# Side-chain replacements in a minibinder against an AMP-binding enzyme C-terminal domain

A loop proline marks the binding site on this target, a bacterial AMP-binding enzyme C-terminal domain-containing protein. Helix 1 of a 76-residue minibinder lies along that loop, while helix 2 covers the adjoining strand and a target helix. All structures and outcomes described here are computed, and none has been confirmed by experiment.

Target sequence: MIISGGENIYCAELENAIAEHPWVREVAVIGRPDERWGQVPVAVVAVAPEGGLSLRELTGFLTGRLASFKLPKDLVVLPGLPRNAGGKVDKGVLRAQDEASAPAPA

Starting binder sequence: SPAEAERRLDEAFGLAYIEYIRELRARLRAARDEDSRADIRRHLERAIRWFVAYLRIIGKDEFSESFRREAREVLQ

Modelled complex:
Amino acid sequence: MIISGGENIYCAELENAIAEHPWVREVAVIGRPDERWGQVPVAVVAVAPEGGLSLRELTGFLTGRLASFKLPKDLVVLPGLPRNAGGKVDKGVLRAQDEASAPAPA
Amino acid sequence: SPAEAERRLDEAFGLAYIEYIRELRARLRAARDEDSRADIRRHLERAIRWFVAYLRIIGKDEFSESFRREAREVLQ
Repeated sequence: MIISGGENIYCAELENAIAEHPWVREVAVIGRPDERWGQVPVAVVAVAPEGGLSLRELTGFLTGRLASFKLPKDLVVLPGLPRNAGGKVDKGVLRAQDEASAPAPA
Repeated sequence: SPAEAERRLDEAFGLAYIEYIRELRARLRAARDEDSRADIRRHLERAIRWFVAYLRIIGKDEFSESFRREAREVLQ
């Protein structure tokens, strides 16, 4: 669960909706710390090689499927998602990658 | 061994990043449209940052010499 601007956002709901997009092979939703909202949802997806999925395309697809405050604020496209020993996507690794790849503070 | 199997999985994900970065660079060289080039450049920059972060998280000692050589090459 992600708390964004005081709203509860459930990762599974976003993941299920995003997985319906025809170019998405795998999806994981993580929370990213944010000064304004506390947390914001970030969609991390693996797409088919021919698909160039943008945040604009994804949010357009999700409009009408999800309330606007639940829409992901960023989209990260990867060639595949890391998995733990249990075969589940390793969100700990994804959160660490997201944190480590953030631009340096001004 | 379980440790060797885990290392091979880590290298497989790493090689997927390397191949993705190489593909994006090839697409960037081939693209002529400014909008396409900008989009490809954004994906490439993100892929590089996430790959560097992945390498840092997994740890350099977990990768073979040949993998490390390929990683250095693709990141320059």

The proline is target P79. Each mutant is built on, and compared with, the best binder so far, called the parent.

## The R83–A85 loop and the target helix

The first mutant replaces E with Q at position 6 in helix 1, where the glutamate has no stable contact with the target. The variant is predicted to be better able to bind, and it becomes the parent. Q6 hydrogen-bonds to the backbone of target R83 and A85 and rests against N84. An amide can both donate and accept hydrogen bonds, which probably suits this exposed backbone. Elsewhere, binder R27 loses its hydrogen bond to target P49, and binder E23 nears the like-charged target E50.

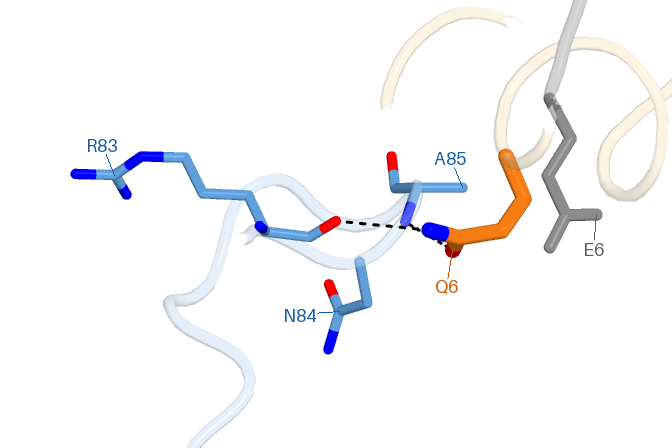
E to Q at position 6, with the old side chain in gray, the new one in orange and target R83, N84 and A85 in blue. Here and below, any dashes link polar atoms that lie close in one sampled model; some don't hold up in repeat predictions, and the text doesn't count them.

In helix 2, A to I at position 53 enlarges a residue that sits against target Q97. This mutant is modelled to bind worse than the parent. I53 reaches target A100 and S101 as well as Q97, and the contacts of binder R49 and W50 with S101 shift. The branched side chain may be too bulky where the helices meet.

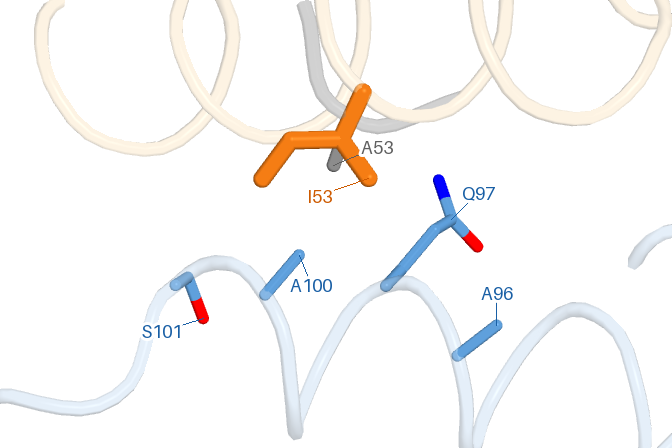
A to I at position 53, with target A96, Q97, A100 and S101.

## Around target P79 and Q97

Y to D at position 17 replaces a helix 1 ring that lies on target L78 and P79. Predicted affinity decreases. D17 only grazes P79, and a short, charged side chain is probably a poor cover for this nonpolar patch.

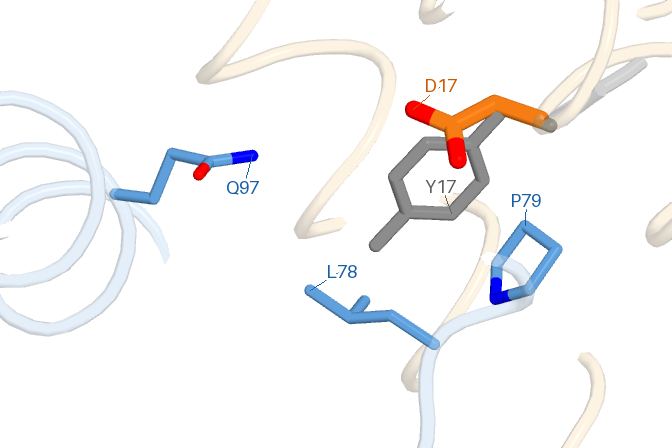
Y to D at position 17, with target L78, P79 and Q97.

One turn along, Y to I at position 20 changes another neighbor of target P79. We would expect binding to be far weaker than the parent's. The mutant cannot be placed reliably on the target, so its contacts are unknown. Hydrophobicity alone seems insufficient here, perhaps because a flat aromatic face fits proline particularly well.

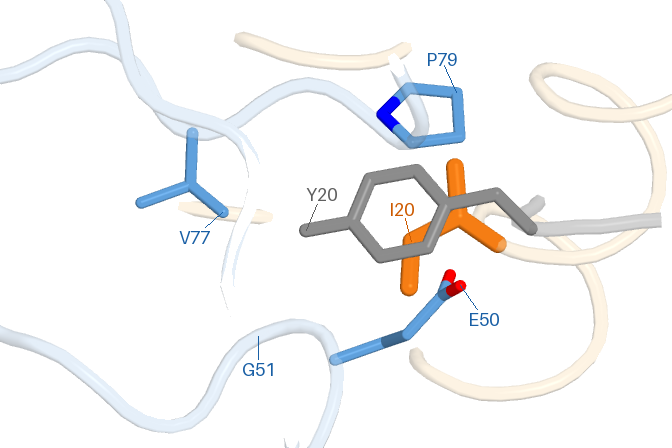
Y to I at position 20, with target E50, G51, V77 and P79.

Y to Q at position 54 alters a helix 2 residue that leans on target V93 and Q97. The model suggests that affinity ends up much lower than before. No dependable bound arrangement emerges, but a flexible amide plausibly lacks the broad packing surface of the ring.

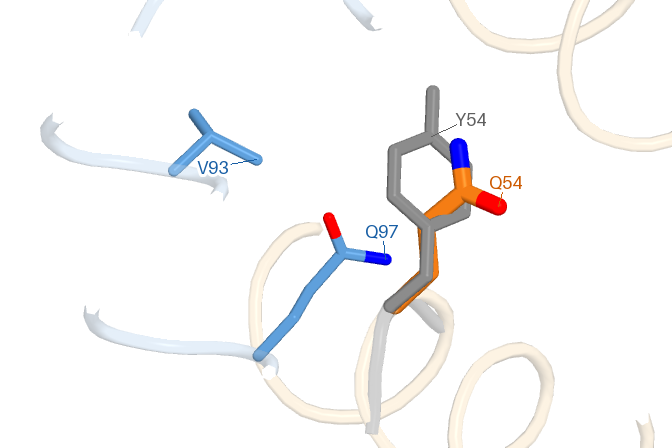
Y to Q at position 54, with target V93 and Q97.

Y to P at position 54 takes the same ring away from target V93 and Q97. This variant is predicted to be far less able to bind. Its placement is again uncertain. Besides giving up the ring, proline lacks a backbone amide hydrogen and may distort helix 2.

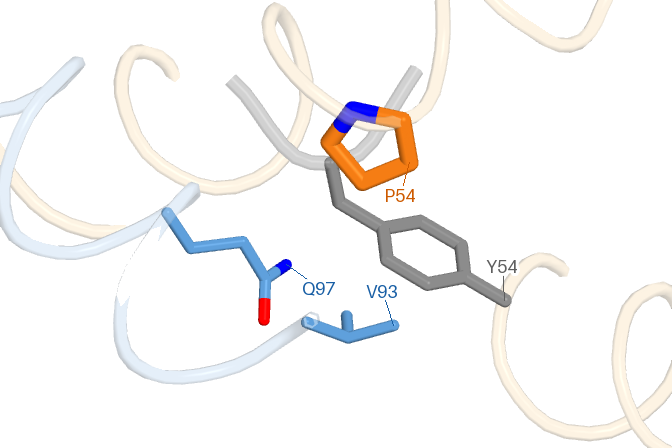
Y to P at position 54, with target V93 and Q97.

Back in helix 1, A to I at position 16 enlarges a side chain that touches target P79. Versus the parent, the mutant is computed to bind worse. I16 still meets P79, but binder Q6 loses its hydrogen bond to target R83. The extra bulk may nudge the helix away from the loop.

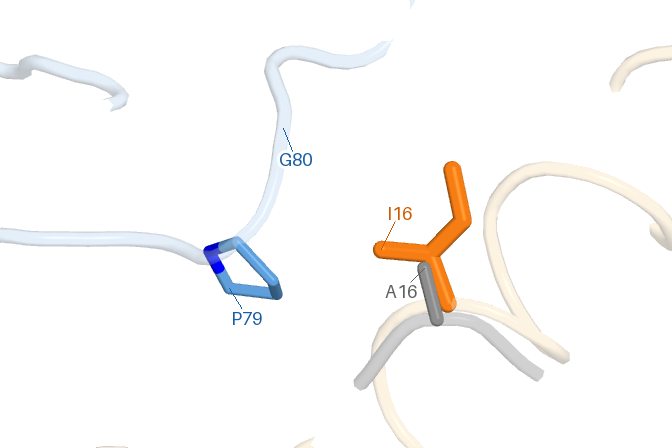
A to I at position 16, with target P79 and G80.

## The target strand and its neighboring helix

A to V at position 47 changes a helix 2 residue with no lasting target contact. Affinity is predicted to increase greatly, and this mutant, carrying Q6 and V47, becomes the parent. V47 only brushes target V77, while binder H43 now settles against that same residue. Valine may fill a gap beside the strand or steady the binder's helices, although such modest contacts do not explain the size of the gain.

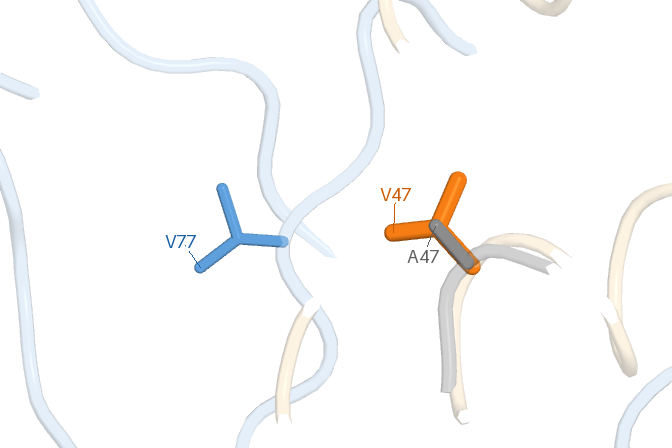
A to V at position 47, with target V77.

Another helix 2 mutant combines W to Y at position 50 with R to V at position 56. W50 spans target V76, L78, L94, Q97, D98 and S101, with a backbone hydrogen bond to Q97, whereas R56 just reaches target A100. We would expect weaker binding than the parent's. Y50 keeps most of these contacts and adds a hydrogen bond to target D98, but loses L94. V56 has no stable target partner, and binder R49 comes to rest on target S101. This mutant alone cannot separate the two replacements.

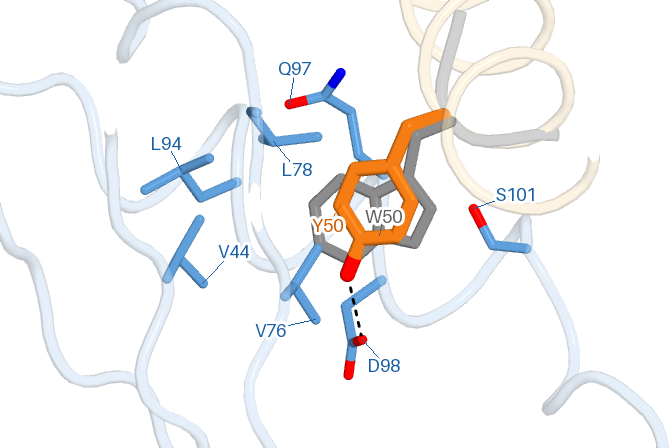
W to Y at position 50 in the double mutant, with target V76, L78, L94, Q97, D98 and S101.

W to Y at position 50 is then made alone, replacing the indole that bridges the target's strand and helix. The model suggests that this leaves affinity lower than the parent's. Y50 again gains the bond to target D98 and loses L94. Binder R49 and I57 pick up contacts, but binder Q6 lets go of target R83 and N84, and binder A16 leaves target P79. The new hydrogen bond apparently cannot make up for the larger ring's nonpolar reach.

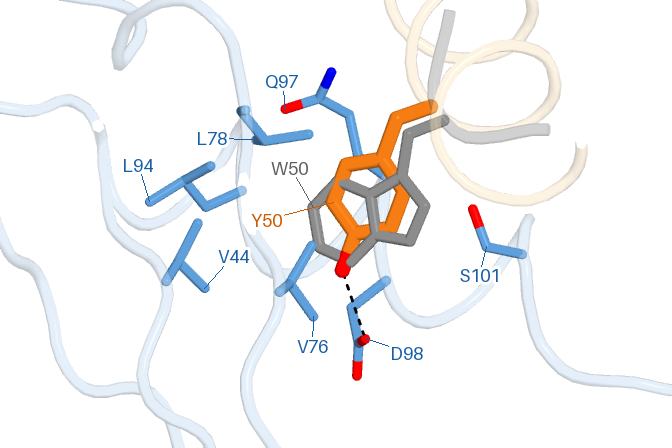
W to Y at position 50 alone, with target V76, L78, L94, Q97, D98 and S101.

## The L78–A85 loop and the adjacent helix face

Y to V at position 20 puts a small, branched residue in place of the ring on target P79. The variant is predicted to be much less able to bind. V20 still touches P79, so contact alone is apparently not enough. As with isoleucine, the missing aromatic face is a likely cause.

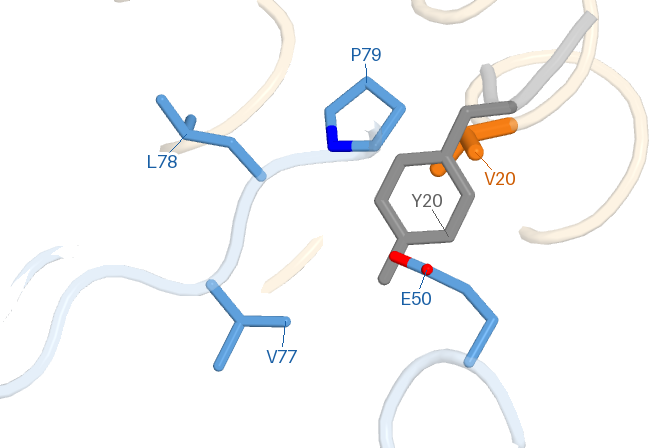
Y to V at position 20, with target E50, V77, L78 and P79.

D to E at position 10 comes together with Y to I at position 17, both in helix 1. D10 lightly touches target R83, while Y17 covers target L78 and P79 and, in this parent, hydrogen-bonds to Q97. The pair is modelled to bind worse than the parent. E10 makes no persistent contact and I17 retains only P79, although binder W50 gains a hydrogen bond to target S101. Loss of the tyrosine would fit the earlier aspartate result, but neither replacement is isolated here.

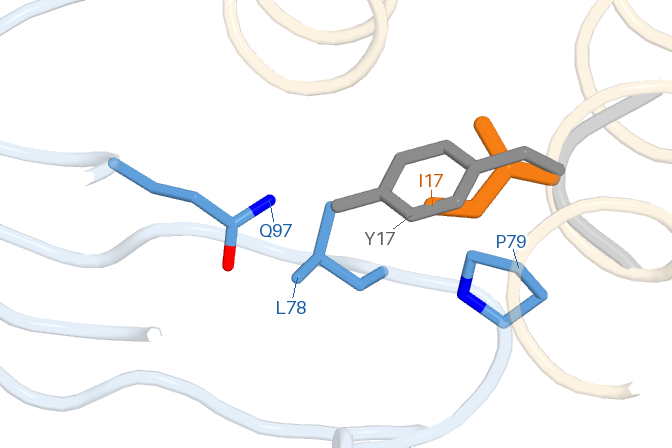
Y to I at position 17, with target L78, P79 and Q97.

Y to H at position 54 substitutes a smaller ring for the one against target V93 and Q97. Affinity is expected to decrease. H54 loses V93 and scarcely reaches Q97. Together with the glutamine and proline mutants, this suggests that the position needs a ring large enough to cover both residues.

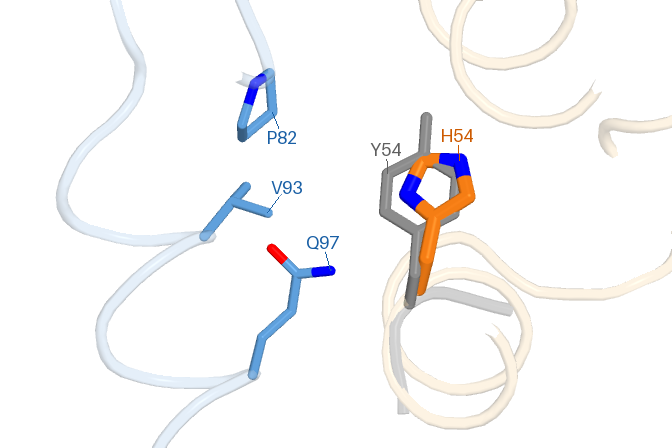
Y to H at position 54, with target P82, V93 and Q97.

Y to W at position 20 enlarges the ring that meets target P79. We would expect binding to be weaker than the parent's. W20 stays on P79, and binder R27 regains its hydrogen bond to the backbone of target P49, so the contacts do not explain the decline. The penalty is milder than with isoleucine or valine, suggesting that aromatic character helps and that tyrosine has the better shape.

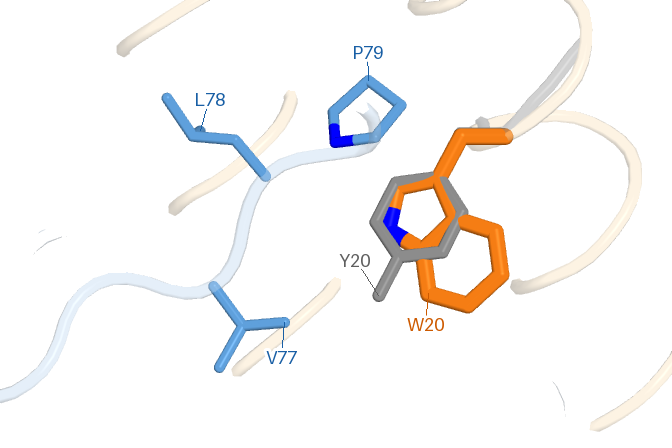
Y to W at position 20, with target V77, L78 and P79.

L to A at position 9 shortens a helix 1 side chain that skims target R83, N84 and A85. The model suggests that affinity falls. A9 has no stable contact, and binder Q6 loses both its hydrogen bonding and its packing on that loop. Leucine may therefore buttress the arrangement that Q6 relies on.

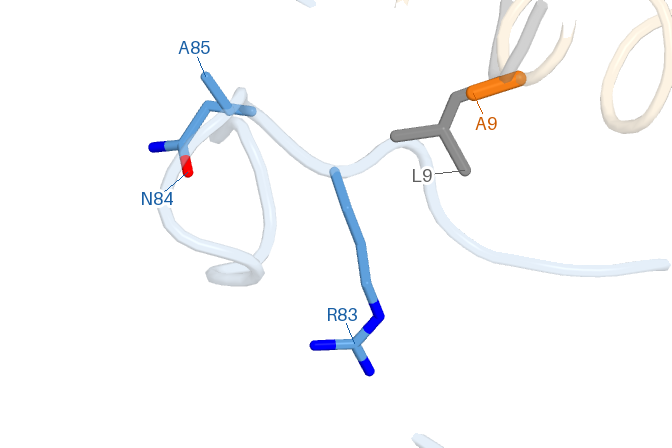
L to A at position 9, with target R83, N84 and A85.

D to N at position 10 is paired with F to L at position 13. In the parent's helix 1, D10 grazes target R83, and F13 lies across target G80, L81 and P82. The variant is predicted to be better able to bind, and both replacements are kept. N10 has no steady partner, L13 retains G80 and P82 but not L81, and binder I57 gains contact with target V93. Leucine may sit more comfortably against the loop, but the contacts give no clear explanation and neither replacement can be credited alone.

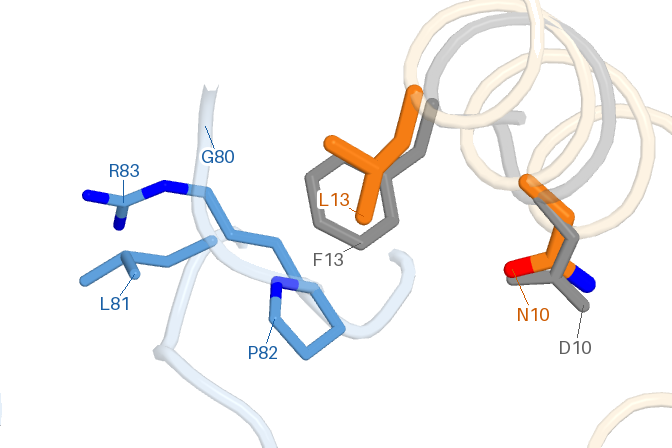
F to L at position 13 and D to N at position 10, with target G80, L81, P82 and R83.

## The whole interface

The best design carries Q6, N10, L13 and V47. It is predicted to bind far better than the starting binder, and its interface is modelled with confidence.

Final binder sequence: SPAEAQRRLNEALGLAYIEYIRELRARLRAARDEDSRADIRRHLERVIRWFVAYLRIIGKDEFSESFRREAREVLQ

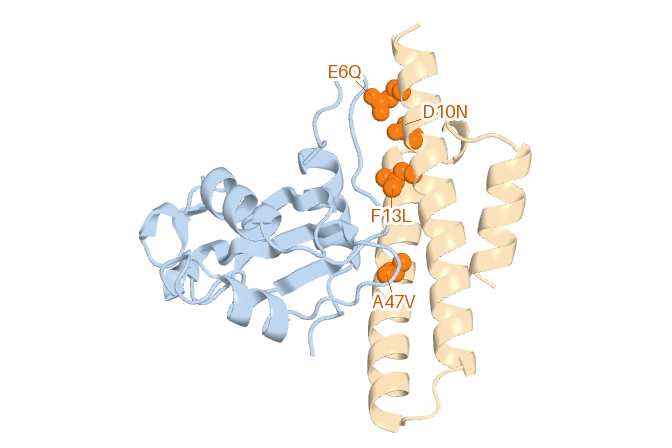
The final complex, with the target in pale blue, the binder in pale orange and side chains that differ from the start as orange spheres.

The predictions favor an interface carried by aromatic side chains: binder Y17 and Y20 around target P79, binder W50 between the target's strand and helix, and binder Y54 on target V93 and Q97. Beside these, they prefer alanine to isoleucine at binder positions 16 and 53, but strongly prefer valine to alanine at 47. Along the target loop, they favor a backbone-binding glutamine at position 6, a supporting leucine at 9, and asparagine at 10 together with leucine at 13. Binder R46 forms a salt bridge with target D74, and binder H43 and I57 add packing, although no mutant tests these positions.

The predictions argue against exchanging the tyrosines or the tryptophan for smaller side chains, enlarging the ring at position 20, or placing proline at 54. They also caution against judging a replacement by its added contacts, since a new hydrogen bond or a longer reach can accompany weaker predicted binding.